Nanobody side chains against the acidic helix of a DUF3343 protein

A glutamate on an acid-rich helix sat at the heart of the site, with a leucine one turn away and a strand running alongside. The target was a DUF3343 domain-containing protein from Clostridia, and the binder a nanobody of 117 residues. All structures and effects on binding described here were computed, and none was measured.

Target sequence: MIQKIPRYLLTFHSTSGAIAVERFCKKHKIPGRLIPVPREISASCGLSWAVEAEQEKCLTQVELEFEDEIEGKWLLDI

Starting nanobody: DVQLVESGGGVVQPGGSLRLSCVASGYLVSEALNGWYRQAPGKEREKVAHISTTGLTLYADSAKGRFTISRDESKNTVYLQMNSLRPEDTAAYYCRARDFYKRQRYWGQGTLVTVSS

Predicted complex (target, then binder):
């Protein structure tokens, strides 16, 4: 069976915020990817930025730069 | 209960310096994104400086090279050192904390900075 692993997710107020974060992370080689928001989460848009839990510190630059675009942060096994 | 209390504002001449303090309670400053915003009369509130949980900093273009954000975890306090002050820096300055997990934003009451001769 495929095992779920702990991941941190950022959720956003809008799709444009999620896309801006993806572009920023690609430009700066920050780990992570966009995924559909898991069903466990209620969020304003359907995209989230996900990173494995070991890589949480990589999110601090994203949180700083995109503070206004980020709706919330979550830790889930997915 | 989260509270943020700013102090250190006042009247200063152009070219002068001020240090703003924001004493936090109800959370640890190392566990949130902390920052300073300002709002001049008739203008939108704008970001000035932010510090992340890991100590990374980001400055507005208007503040770069003149202002420094820092924190003292032992006093649970966030600082804004403002040097080379200009009349356009005149504003109410607000301390802010962001807890992304609780999806909460916390604001202080503000401290007034006036730069005039």
């Amino acid at each position: 069976m495929i095992q779920k692993i702990p991941r941190y997710l950022l959720t956003f107020h809008s799709t444009s915020g999620a896309i801006a974060v993806e572009r920023f992370c690609k430009k700066h080689k920050i780990p992570g990817r966009l995924i559909p928001v898991p069903r466990e989460i209620s969020a304003s848009c359907g995209l989230s930025w996900a990173v494995e839990a070991e890589q949480e510190k990589c999110l601090t630059q994203v949180e700083l730069e995109f503070e206004d675009e980020i709706e919330g942060k979550w830790l889930l096994d997915i | 209960d989260v509270q943020l209390v700013e102090s250190g504002g006042g009247v200063v001449q152009p070219g002068g310096s001020l240090r703003l303090s924001c004493v936090a309670s109800g959370y640890l400053v190392s566990e949130a994104l902390n920052g300073w915003y300002r709002q001049a009369p008739g203008k939108e509130r704008e970001k000035v400086a932010h510090i992340s949980t890991t100590g990374l900093t980001l400055y507005a273009d208007s503040a770069k090279g003149r202002f420094t954000i820092s924190r003292d975890e032992s006093k649970n306090t966030v600082y804004l050192q403002m040097n080379s002050l200009r009349p356009e820096d005149t504003a109410a300055y607000y301390c802010r904390a962001r807890d992304f997990y609780k999806r909460q934003r916390y604001w202080g009451q503000g401290t007034l900075v006036t730069v005039s001769s």

Numbering runs sequentially along each chain, without an antibody scheme. The glutamate was the target's E67, initially held by the binder's framework Y37 and CDR3 R96. CDR1 and CDR2 covered the target's L64, while CDR3 reached the strand from E71 to W74. Each trial mutated the binder and was compared with the running best, at first the starting nanobody.

Trial 1 combined L33->G in CDR1 with L56->E in CDR2, and computed binding fell sharply. The leucines had rested against the target's L64, E67 and Q61, and the variant could not be placed reliably. Lost nonpolar surface or an extra acid near an acidic helix could have been responsible.

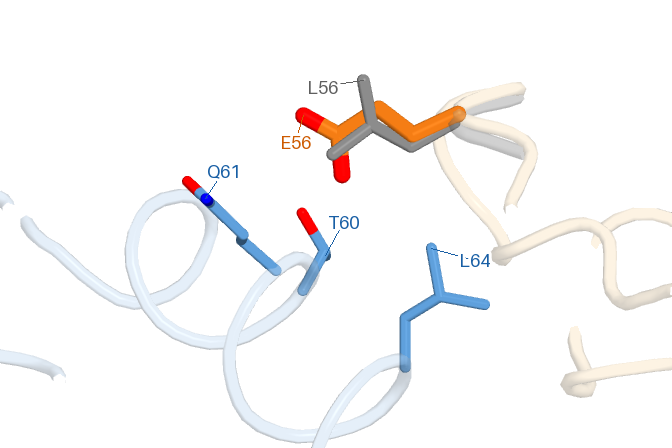
L56->E laid onto the earlier pose near the target's T60, Q61 and L64, with the old side chain gray, the new one orange and target residues blue. Dashes in these pictures mark polar contacts in a single prediction; the description keeps to bonds found in a majority of the models.

Trial 2, T53->N and T57->V in CDR2, came out behind in the prediction. Both threonines had only grazed the target; the asparagine lost that touch and the valine added nothing. The cost may have been indirect, since the binder's T54 lost its hydrogen bond to the target's T60, and framework K47 its salt bridge to D68.

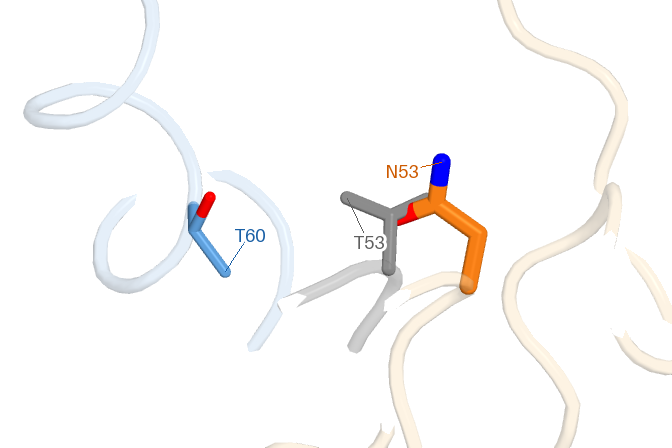
T53->N beside the target's T60.

In trial 3, L58->G in CDR2 was predicted to be damaging. The leucine had lain against the target's L64 and E65, which glycine could not reach. The binder's H50 picked up contact with L64, but apparently could not replace that nonpolar cover.

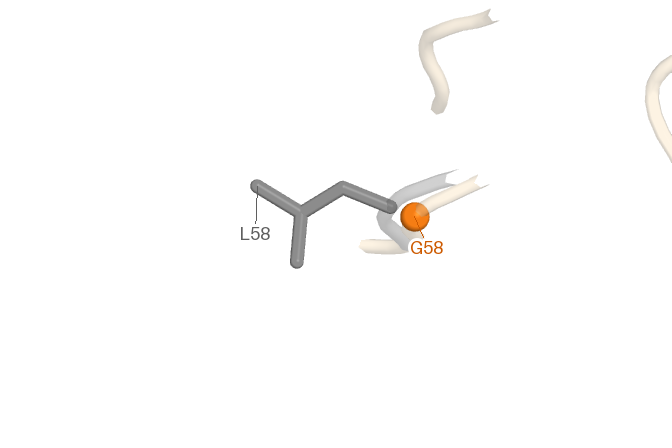
L58->G with the old binder laid onto the new pose and no target residue close enough to draw.

With Y101->W and R103->Q in CDR3, trial 4 came out ahead in the prediction and became the running best. Tryptophan gave up the tyrosine's hydrogen bonds to the target's E56 and K73, but kept contact with Y8 and K73 and extended onto W74 and L75. Glutamine stayed against the target's E71 and G72 while leaving W74. The broader ring plausibly suited this nonpolar patch, although the mutations were not tested separately.

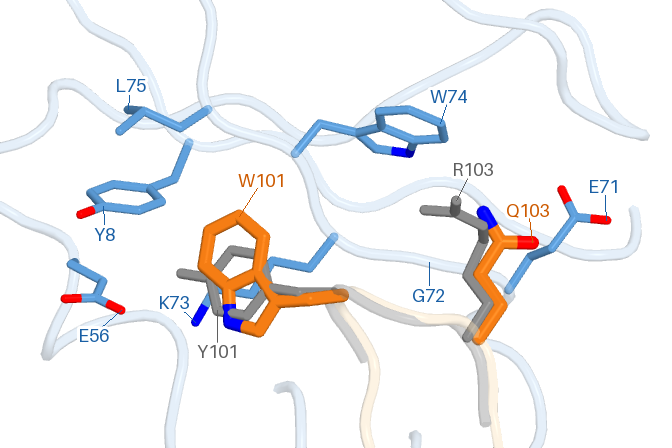
Y101->W and R103->Q among the target's Y8, E56 and E71 to L75.

Trial 5 paired L33->Y with S52->A in CDR2, and computed binding went down. Tyrosine kept the leucine's contacts with the target's E63 and L64 and added a hydrogen bond to E63, while alanine touched L64 as serine had. The binder's Q103 slipped off the target's E71, but the contacts offered no clear explanation.

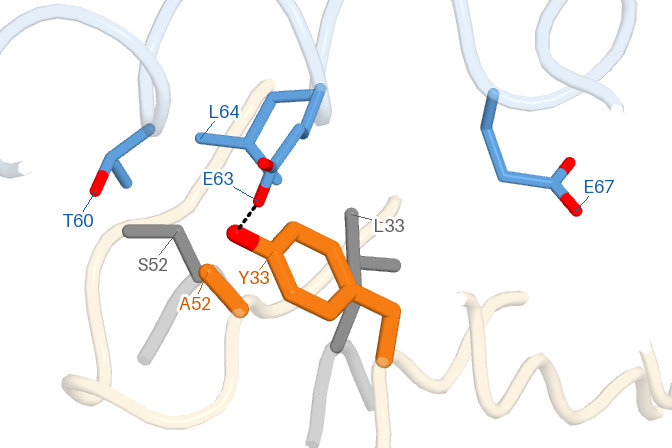
L33->Y and S52->A near the target's E63, L64 and E67.

The CDR3 mutations of trial 6, R98->H and Q103->T, were predicted to be damaging. Arginine had hydrogen-bonded to the target's backbone at E67, I70 and E71. Histidine lost the I70 link while gaining one to the E67 side chain, and threonine kept E71 but lost G72. Either shorter side chain may have loosened the loop's hold.

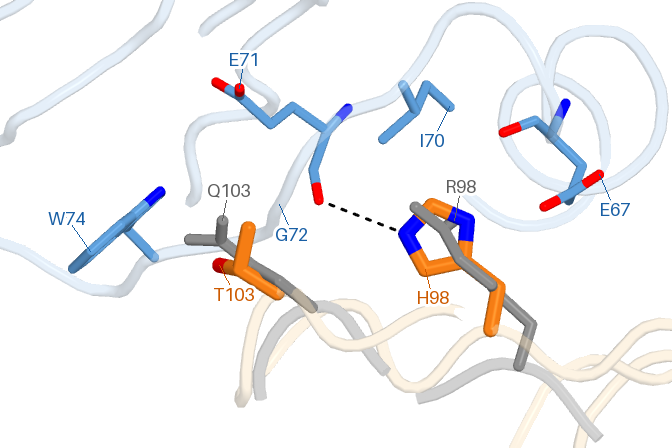
R98->H and Q103->T by the target's E67, I70, E71 and G72.

Trial 7 tested L33->Y alone and came out behind in the prediction. Tyrosine again bonded to the target's E63 and lay against L64, and the binder's Q103 again left E71. The extra hydrogen bond was evidently not enough in these surroundings, and the setback did not require S52->A.

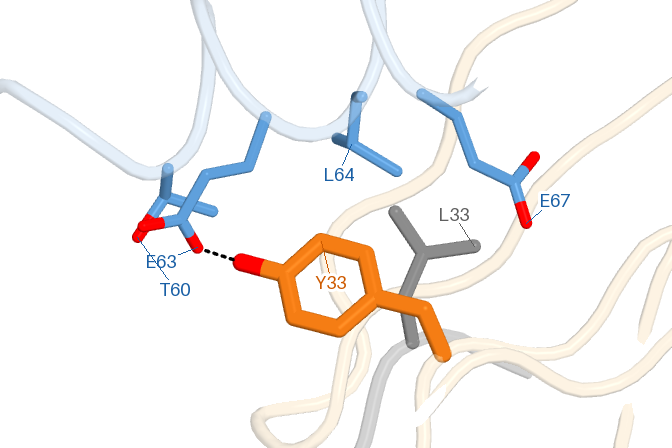
L33->Y facing the target's E63, L64 and E67.

In trial 8, L33->P, T57->S and CDR3's F100->M sent computed binding steeply down, leaving no dependable pose. Phenylalanine had lain over the target's E63, E67 and I70, its backbone bonded to that of K73. Losing the ring or constraining CDR1 with proline seemed likelier causes than changing the peripheral T57.

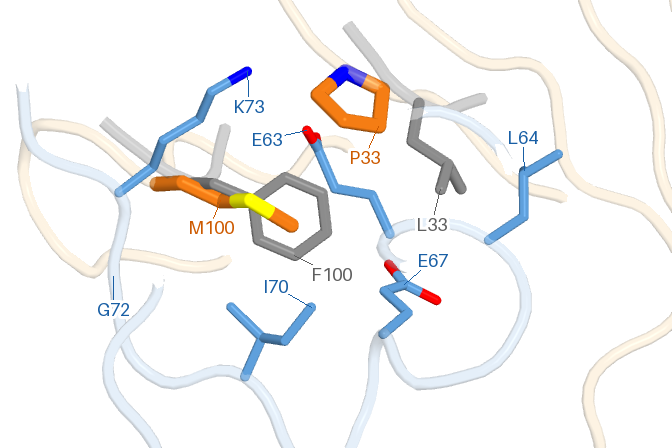
F100->M and L33->P near the target's E63, L64, E67 and I70.

Trial 9, F100->Y and R105->K in CDR3, finished far behind in the prediction. Tyrosine preserved the phenylalanine's contacts, reached the target's G72 and bonded to the E63 backbone, while lysine lost the arginine's faint touches around E67. Burying a hydroxyl can be costly, but the contacts did not account for so large a drop.

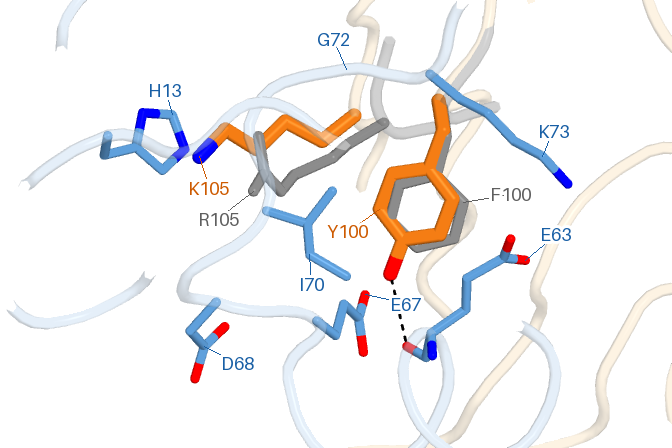
F100->Y and R105->K around the target's E63, E67, I70 and K73.

Trial 10 brought together L33->M, S52->W and F100->V, and computed binding went down. The nanobody docked differently. Methionine met the target's E67 instead of E63 and L64, and tryptophan, where serine had touched L64, bonded to E63 and covered I70, G72 and K73. It thus took over much of the phenylalanine's territory, while valine only brushed the target's H13.

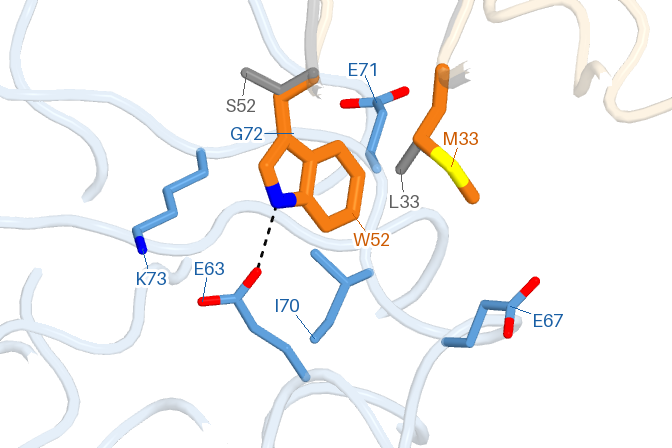
S52->W and L33->M by the target's E63, E67 and I70 to K73, with the old binder laid onto the new pose.

Trial 11 combined L33->Y, S52->A and CDR2's H50->M, was predicted to be advantageous, and became the running best. Histidine had hardly reached the target's L64 and E67, whereas methionine settled against both. Tyrosine still lay on E63 and L64, and alanine on L64. Only H50->M distinguished this design from trial 5, so it made the difference in this combination, probably by fitting a flexible nonpolar chain against the helix.

CDR3 also sat differently in this model. The binder's R98 formed salt bridges with the target's E63 and E67, R105 paired with E67, and F100 only skimmed Y8, E56 and K73.

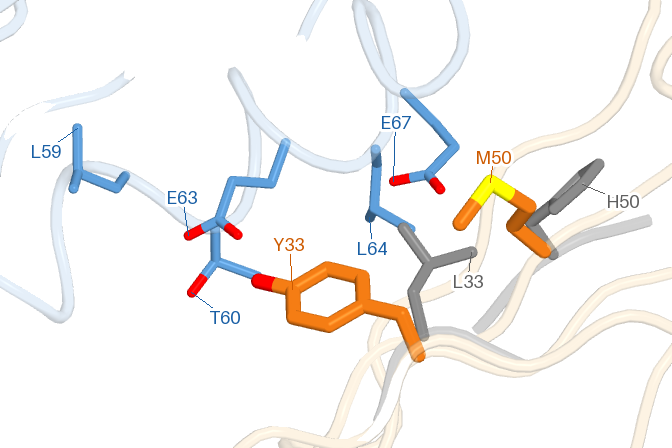
L33->Y and H50->M against the target's E63, L64 and E67.

The mutations of trial 12, Y33->H, T54->I and F100->I, were predicted to be severely damaging. Histidine kept the tyrosine's contacts and bonded to the target's E63, I54 pressed more closely on T60, and I100 made only glancing contact. Little visible contact was lost, so the size of the drop went unexplained.

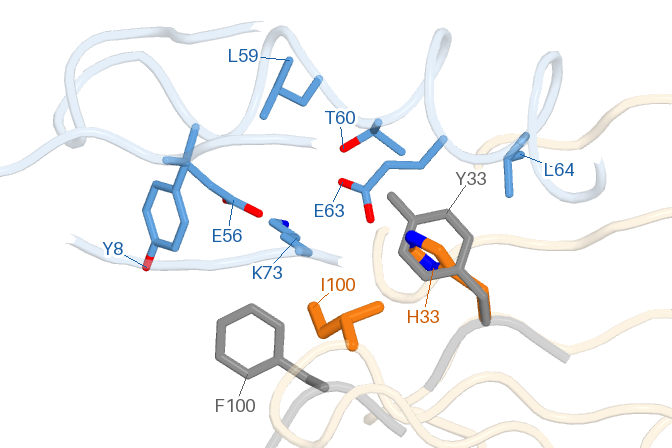
Y33->H and F100->I near the target's E63, L64 and K73.

In trial 13, L58->I, F100->R and R105->Y drove computed binding far down. Isoleucine retained the leucine's partners. R100 bonded to the target's Y8 and paired with E56, but brought its positive charge close to K73. Y105 gave up the arginine's salt bridge to E67 and its bonds to the I70 and E71 backbone. Repulsion and lost anchoring may both have contributed.

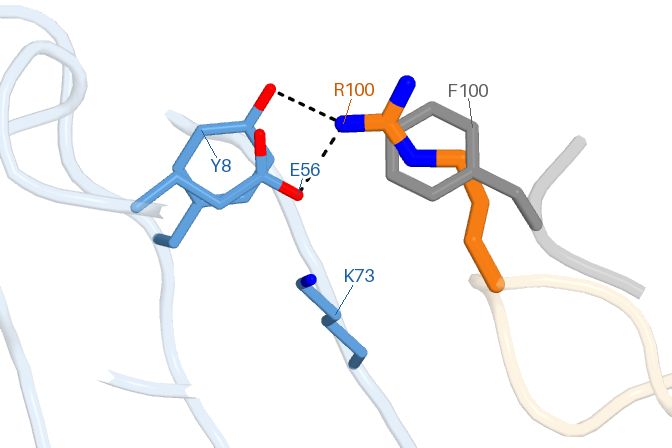
F100->R among the target's Y8, E56 and K73.

Trial 14, K102->L in CDR3, came out behind in the prediction. Lysine had made no lasting contact, whereas leucine lay against the target's E63, I70, G72 and K73, and neighboring binder residues gained bonds to the K73 backbone. These additions did not explain the result, though losing a positive charge near an acidic surface may have mattered.

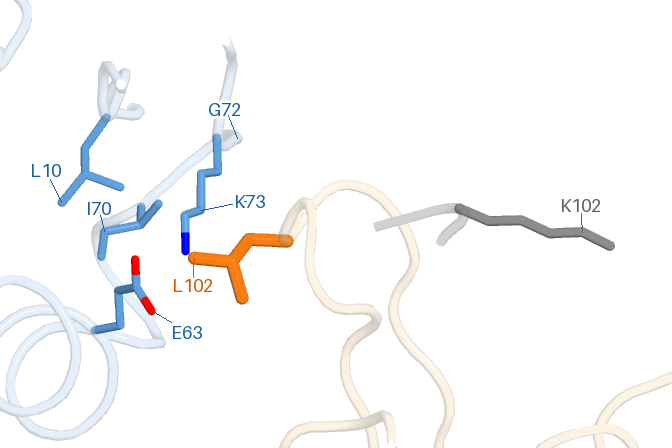
K102->L by the target's E63, I70, G72 and K73, with the old binder laid onto the new pose.

Computed binding went down in trial 15, with L58->Y and R105->Q. Tyrosine covered the target's L64 and E65 as leucine had, but glutamine kept none of the arginine's links to E67, I70 and E71. That loss was the more visible suspect, although neither mutation was isolated.

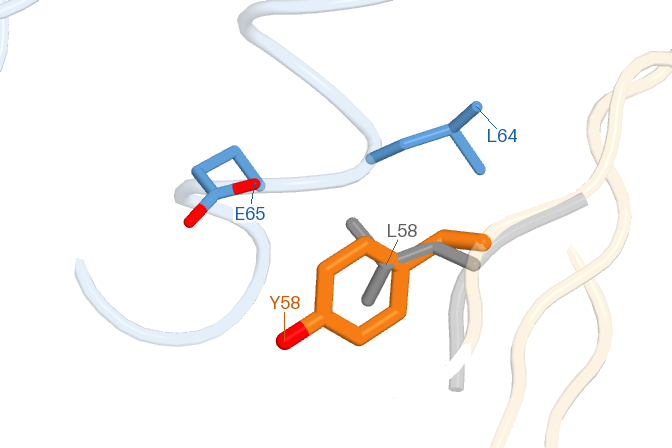
L58->Y against the target's L64 and E65.

Trial 16 introduced I51->Y and T54->H in CDR2 and fell far behind in the prediction. The original residues had only brushed the target's L64 and T60, yet no trustworthy pose emerged. Position 51 usually points into a nanobody's core, so the larger ring may have disturbed the loop.

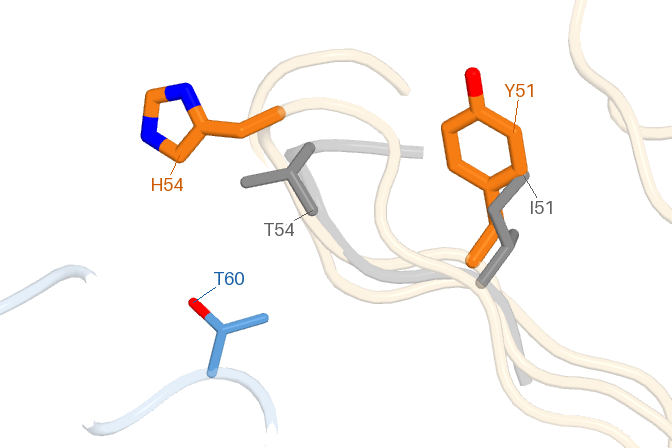
T54->H and I51->Y with the target's T60.

R98->N and F100->D, in trial 17, were predicted to be highly damaging. Asparagine replaced the arginine's salt bridges with a hydrogen bond to the target's E67. Aspartate paired with the target's K73 but sat close to E56 and E63, where like charges probably outweighed that attraction.

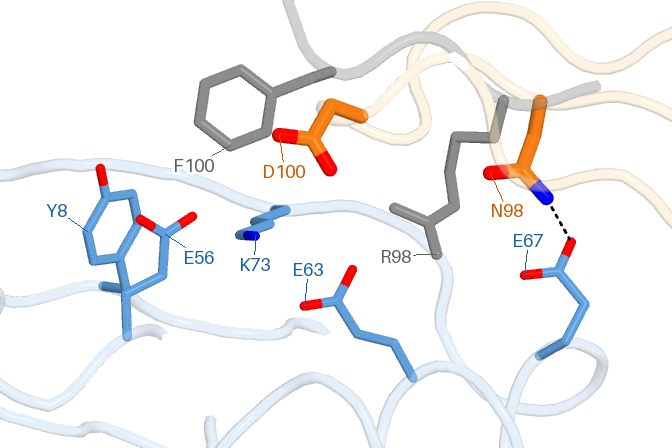
F100->D and R98->N among the target's E56, E63, E67 and K73.

With R98->T alone in trial 18, computed binding went up, giving a new running best. Threonine surrendered the salt bridges to the target's E63 and E67 but hydrogen-bonded to E67 and stayed against it. The binder's Q103 gained contact with W74, R105 lay against E71, and F100 was back over E63, E67 and I70. A compact side chain may have let CDR3 settle better, and the charge at position 98 proved dispensable here.

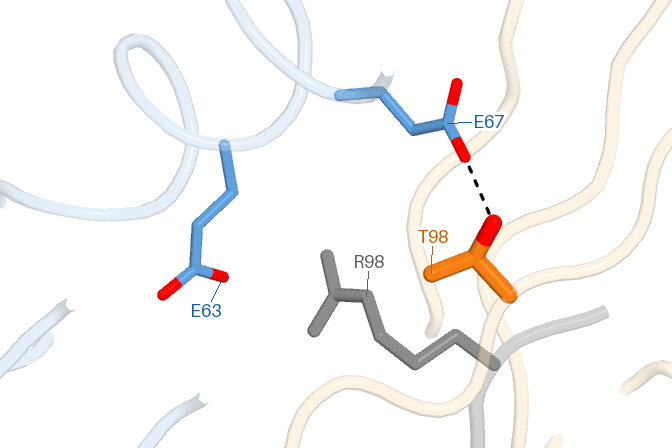
R98->T beside the target's E63 and E67.

This design was the overall best, far ahead of the start in the prediction and with a confidently modelled interface. It carried L33->Y, H50->M, S52->A, R98->T, Y101->W and R103->Q.

Final nanobody: DVQLVESGGGVVQPGGSLRLSCVASGYLVSEAYNGWYRQAPGKEREKVAMIATTGLTLYADSAKGRFTISRDESKNTVYLQMNSLRPEDTAAYYCRATDFWKQQRYWGQGTLVTVSS

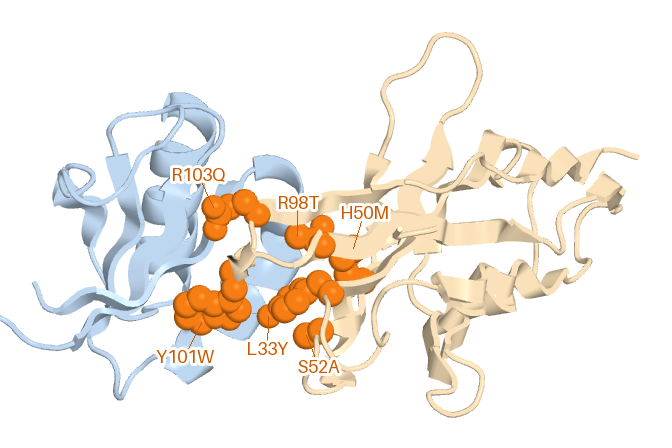
The final complex, with the target pale blue, the binder pale orange and side chains that differ from the start as orange spheres.

The predictions favored surrounding the target's E67 with polar partners, here the binder's Y37, R96 and T98, with M50 lying against it. The target's L64 suited nonpolar cover from A52, L56 and L58, joined by Y33, which was accepted only alongside M50. Along the strand they favored F100 bonded to the K73 backbone, a broad W101 ring over Y8, W74 and L75, and R105 near E71. Every variant replacing F100 or R105 fell behind, though always with other mutations present.

The predictions argued against stripping the side chain from binder position 58 or swapping K102 for leucine. Less directly, they cautioned against glycine or proline at 33, added bulk at 51 and 54, and either charge at 100, where the target presented both acids and a lysine. Extra hydrogen bonds or contacts alone were a poor guide to computed binding.